# Shaping a minibinder against a DUF2383 protein

Our starting design is a helical minibinder of 77 residues, set against a DUF2383 domain-containing protein from a Bacillota bacterium.

Target: MDREIEVLNKILKGEYMAIGVYDTLASNLPPGSLREDLASIQKDHERHAQILTDYIRQQGGEPLSSAGMAGSMAEMMSRMKTLVKADEQDIIRQLYDGEDQGLAKAVQYAERDLGPEARSLVEQIFSDEHDHLKSLERLLQKEANKE

Starting binder: MTIEEIIDKFWAVVEPFLKDLGVSDEEMERIRKNFDKQMYKKAEEMKKNGDFTLKSFKKEARRMSFFFVFQVLLDLD

The predicted pose of the binder on its target:
């Protein structure tokens, strides 16, 4: 069993989850700066998924498929909305929590189970995701200051 | 609406998603038990802190449901 490929696919799964969540939540927002800011972060996750997919294939592994993830996530999010209404601050806070949790898990896996080349690749992804946390924190502050 | 009813409604949203992603019936049973345990534990914590209303618990249950989904998917072999 190739532990490196297994770890990379777990990180890739997290990217697919993030893409689905951002796509669903951003599409529910009116056009404007918040929607654009979230779409920019979503694009980063899409780029990360492509980087991981390409690397896994290069190493002779089988990259996890994204098939069905976005649709299943959208269905779950839609049904969740009927149970409790979330305002924009709730949405941003939820995205922050997901990014924070996902990054912490990915760092743990990368420290134990990746060789130097894969680690270097993944550390660039982690740097971007750390910046996502800062962007979301700034957006939370901006929402808290609205009149 | 009771705490139990709130938890059941959120589980009804989470379960089909986990099934679509390949969680087995055996794993689903274990995850449901942990889901319930953590939800009741959170409700007790909120009551102790004076933060509990049905509205606040629903918001917290929503956040916890996403946390559980991420945990399951990131830990799934």

The structures and binding effects we discuss are all computed, not measured.

Binder helices 1 and 3 form the interface. Their F10, V13, F17 and F66 rest on a greasy target patch around M76 and M80, while K59, R63 and D75 pair with the target's D90, D97 and K105. We compare each mutant with the best design so far, the template.

## 1. K59→D, F66→N, F67→T, L74→V

For this mutant, predicted affinity is down. Of F66's target partners, M76, M77, M80 and Q94, asparagine keeps only M77. K59's salt bridge and the backbone hydrogen bonds at binder positions 67 and 74 also go, so the blame cannot be narrowed down.

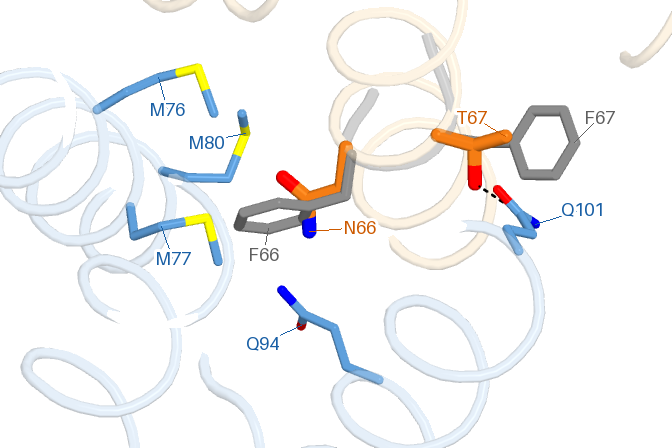
F66→N and F67→T near target M76, M77, M80 and Q101, with old side chains gray, new ones orange and target residues blue. Here and below, any dashes link polar atoms that lie close in one sampled model; some don't hold up in repeat predictions, and the text doesn't count them.

## 2. F10→S, F67→A

With these replacements, binding is expected to be reduced. F10 covers target M80, L83 and V84, whereas serine finds no steady partner, and alanine only grazes target Q101. Lost hydrophobic coverage is the likely cost.

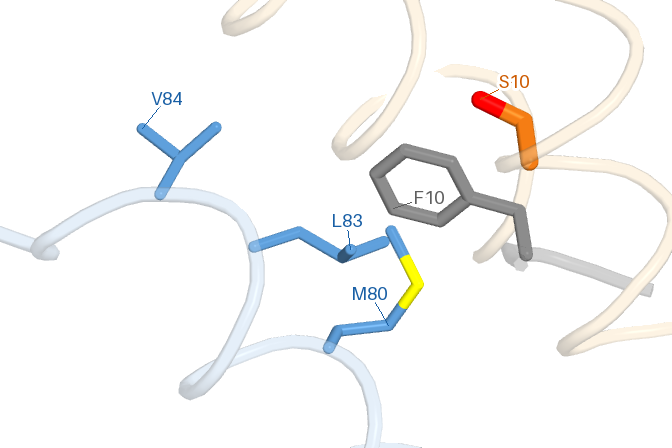
F10→S beside target M80, L83 and V84.

## 3. F17→Y, K59→Y

What happens to modelled binding here is that it goes down. Y17 keeps phenylalanine's target neighbours, S72, M73 and M76. Y59 trades the salt bridge to target D90 for contact with V84, perhaps a poor exchange.

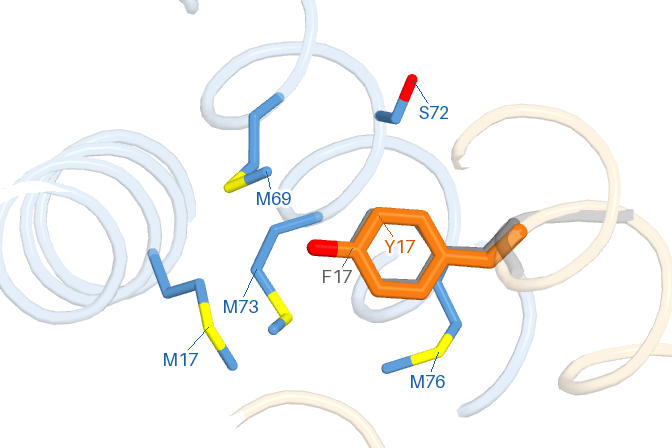
F17→Y beside target S72, M73 and M76.

## 4. V14→E, L21→M

What this pair does is reduce predicted binding. Position 14 still just brushes target M80, and methionine meets target M69 as leucine does. Binder F67 loses its backbone hydrogen bond, but the contacts offer no clear explanation.

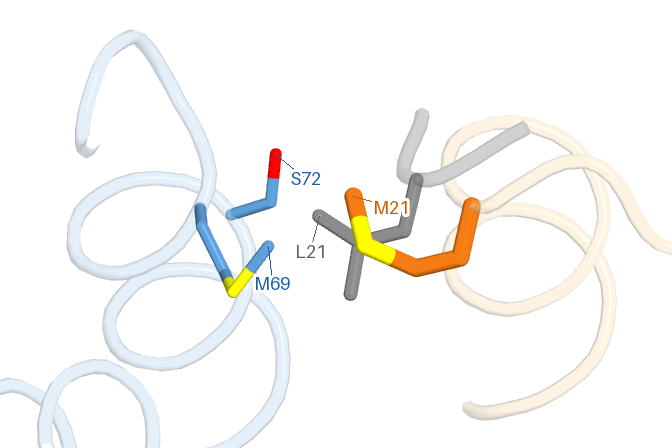
L21→M beside target M69 and S72.

## 5. L76→D, D77→E

Predicted affinity stays about flat, and we keep the template. D76 gains a backbone hydrogen bond to target K10, while E77 gives up aspartate's salt bridge to that lysine. The two may cancel.

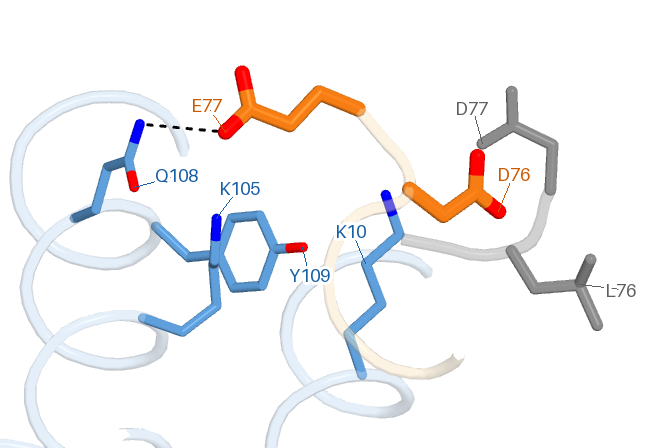
L76→D and D77→E near target K10 and Y109, with the old binder laid onto the new pose.

## 6. D20→Q, F67→W, L73→R, D75→S

With all four applied, computed binding is reduced. Q20, W67 and R73 stay in touch with the target, though W67 lacks F67's backbone hydrogen bond. Serine loses D75's salt bridge to target K105 and hydrogen bond to Y109, plausibly part of the cost.

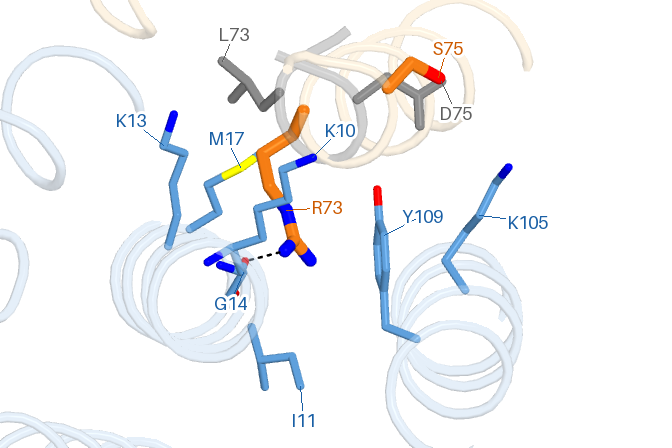
L73→R and D75→S near target K13, M17, K105 and Y109.

## 7. K9→H, V13→P, L74→F, L76→I

Here predicted binding falls sharply. No reliable pose emerges, so we have no new contacts to read. One suspect is proline, a helix breaker, replacing a valine that touches target M76, R79, M80 and L83.

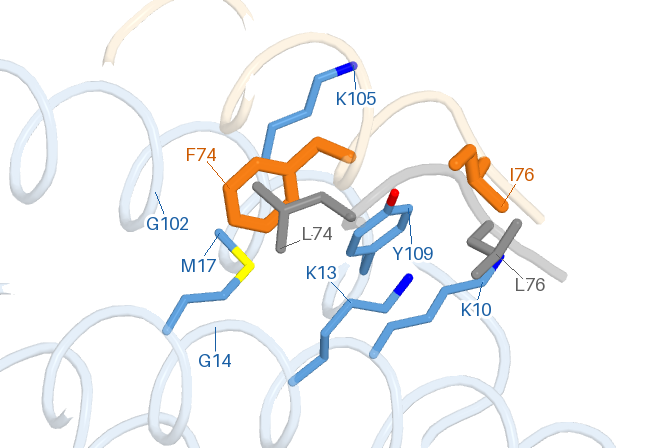
L74→F and L76→I, with target K10, K13, K105 and Y109.

## 8. F67→M, F70→M

These replacements basically leave predicted binding as it is, and the template stands. M67 still lies against target Q101 and adds D97; M70 keeps target M17 but loses G98. Apparently neither site demands an aromatic ring.

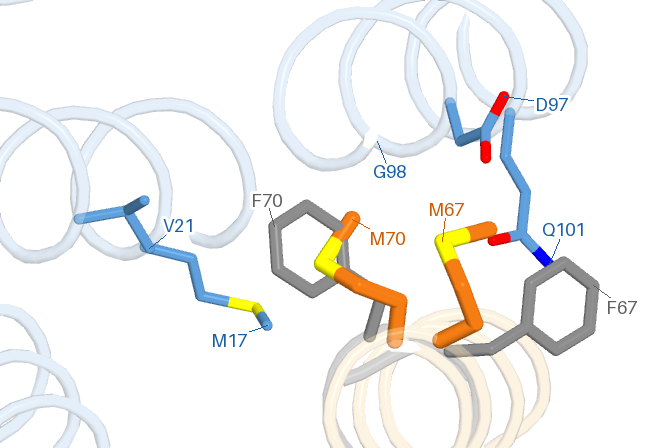
F67→M and F70→M near target M17, D97, G98 and Q101.

## 9. P16→K, Q71→S

Predicted affinity is up, and this mutant becomes the template. Lysine lies along target R79, which proline hardly reaches, despite their like charges. Serine gives up Q71's hydrogen bond to target Q101, while binder K59 gains a salt bridge to target D87. Removing proline may also steady helix 1, though neither replacement is tested alone.

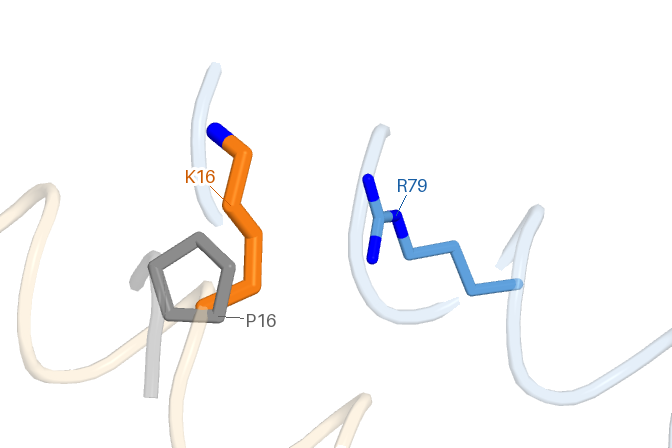
P16→K beside target R79.

## 10. F17→H, L21→Y

With this pair, binding is expected to be greatly reduced. Histidine keeps target M76 but loses S72 and M73, and tyrosine keeps target S72 but loses M69. Helix 1 seems to cover too little of the methionine patch.

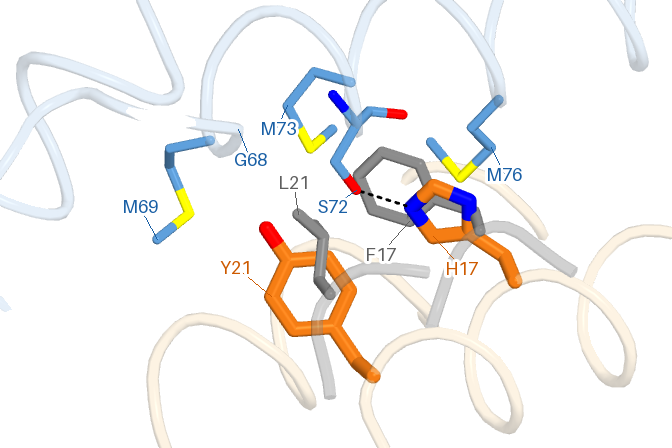
F17→H and L21→Y near target M69, S72, M73 and M76.

## 11. K9→Q, L74→W

This time modelled binding goes up, and we carry both replacements forward. Q9 meets target L83 just as lysine does. Tryptophan keeps leucine's target contacts with M17, K105 and Y109 and extends to K10, G14 and G102. Glycines leave room on a helix surface, and filling it with a broad ring probably explains the gain.

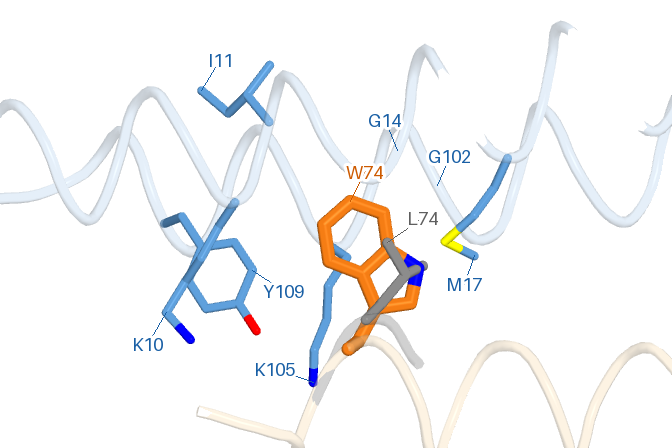
L74→W among target K10, G14, M17, G102, K105 and Y109.

## 12. D20→K, R62→Q

What these two do is cut predicted binding sharply. K20 turns repulsion with target E75 into a salt bridge, but binder K16 loses its own bridge there. Q62 keeps arginine's hydrogen bond to target Q94, while binder F10 slips off target V84. So large a drop is hard to explain from these contacts.

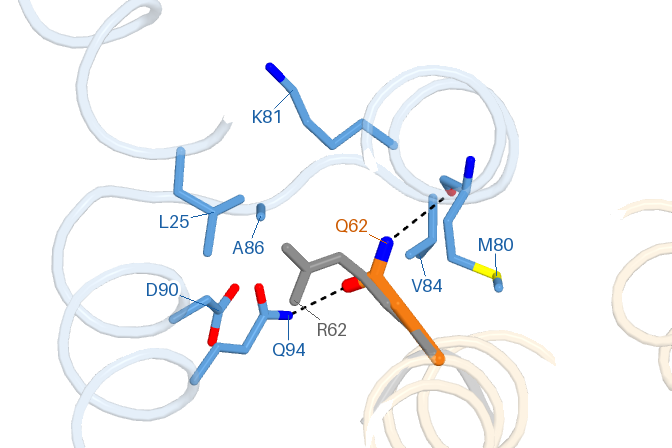
R62→Q near target M80, V84 and Q94.

## 13. L21→E, R62→Q

Predicted affinity is down. Glutamate hydrogen-bonds to target S72 but gives up leucine's contact with M69. Q62 again holds target Q94 and loses A86, and binder F66 leaves target M80. Glutamine at 62 is common to two weaker mutants, which is suggestive but does not isolate it.

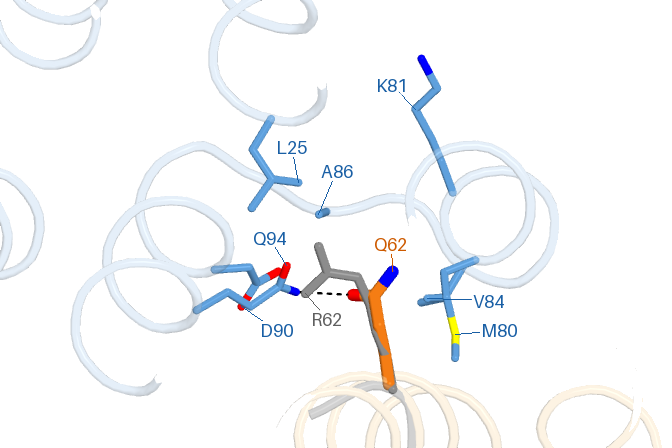
R62→Q near target V84, A86 and Q94.

## 14. L21→E, F67→L

With these applied, computed binding is reduced. E21 bonds to target S72 while keeping M69, and L67 preserves the backbone hydrogen bond to target Q101. The trouble may lie next door, where binder F66 loses target M76 and M80.

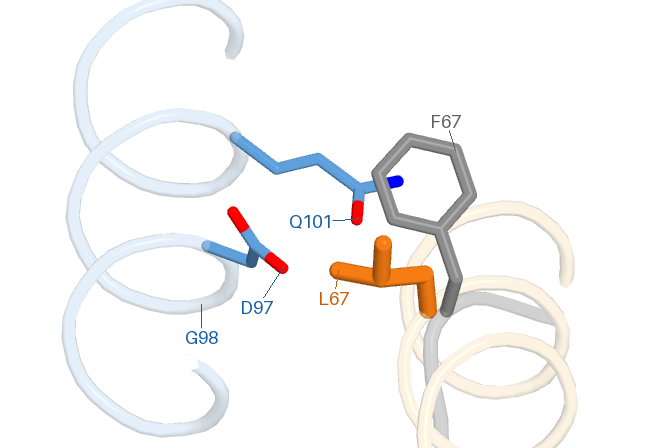
F67→L beside target D97 and Q101.

## 15. F17→I, L21→E, R62→M, F70→N

Predicted binding goes up, giving us a new template. I17 trades target S72 and M73 for E75 while keeping M76, and E21 bonds to target S72. M62 drops the hydrogen bond to target Q94 and lies on M80 and V84, a natural setting for methionine. N70 sheds hydrophobic contacts but keeps target M17 and hydrogen-bonds to Q101, while binder F66 reaches target M73. E21 also appears in two weaker mutants, so we credit the combination.

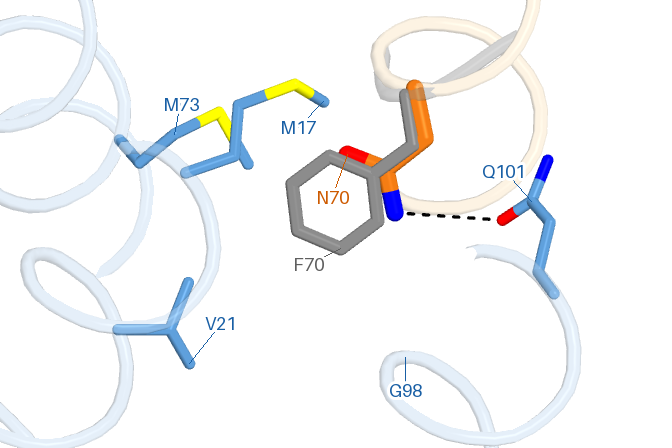
F70→N near target M17, V21, M73 and Q101.

## 16. F10→M, D20→E, E21→D, F66→K

This set greatly reduces modelled binding. The acid swaps keep their contacts, but M10 loses target V84, and K66 loses F66's hold on target M73, M80 and Q94. Placing a charge among methionines is probably expensive.

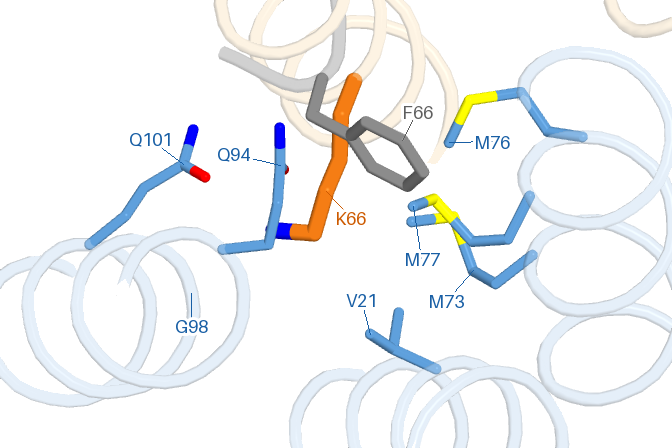
F66→K among target M73, M76, M77 and Q94.

## 17. F10→Y, K59→Q, R63→Q, D75→V

Predicted affinity is far down, and the pose is too uncertain to interpret. The replacements remove the charges that pair with target D87, D90, D97 and K105, and add a hydroxyl beside the greasy patch. Any of these could contribute.

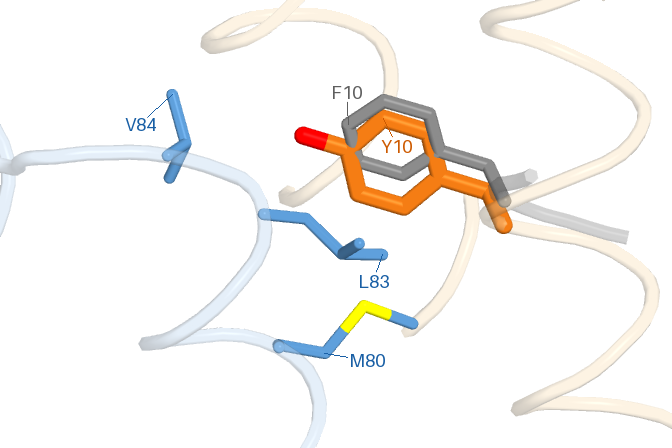
F10→Y, with target M80, L83 and V84.

## 18. K59→G, M62→K, W74→H, D77→S

With these replacements, binding is expected to be reduced. K62 keeps methionine's contacts and bonds to target Q94. However, the smaller H74 loses target I11, G14, G102 and A106, and G59 and S77 give up their salt bridges. Those losses likely outweigh the new bond.

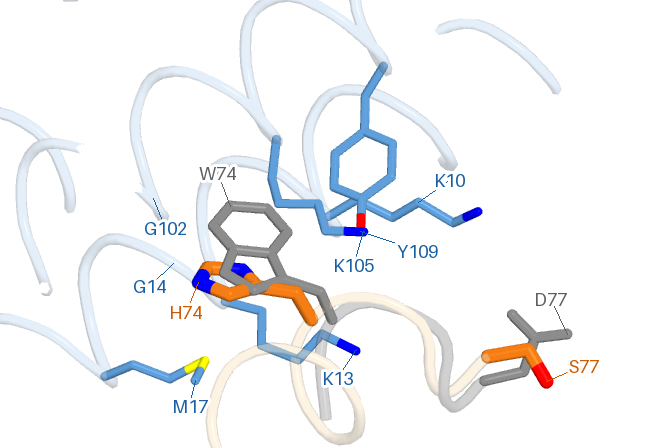
W74→H and D77→S near target K10, G14, G102 and K105.

## The best design

Mutant 15 is the best overall, with a confidently modelled interface and predicted binding far better than at the start. It carries K9→Q, P16→K, F17→I, L21→E, R62→M, F70→N, Q71→S and L74→W.

Final binder: MTIEEIIDQFWAVVEKILKDEGVSDEEMERIRKNFDKQMYKKAEEMKKNGDFTLKSFKKEAMRMSFFFVNSVLWDLD

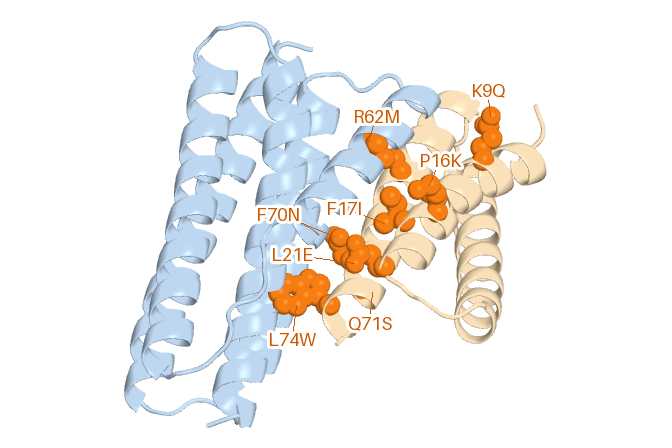
The final complex, with the target pale blue, the binder pale orange and side chains that differ from the start as orange spheres.

## What this target wants

Since replacements always come in groups, our advice on single positions is inference. The predictions favor a hydrophobic centre, with binder F10, V13, I17, M62 and F66 covering the target's M73, M76, M77, M80, L83 and V84. They also favor tryptophan at binder position 74, spread over target G14 and G102.

Around that centre, they favor complementary charges: binder K16 for target E75, K59 for D87 and D90, R63 for D97, and D75 for K105. Polar side chains fit at binder positions 70 and 71, facing target Q101, and at 21, facing target S72, at least in combination.

The predictions disfavor mutants that put small or polar residues at binder positions 10 or 66, shrink W74, place proline at 13, or strip the charges from 59 and 75. A new salt bridge or hydrogen bond is no guarantee of progress, so check what its neighbours lose.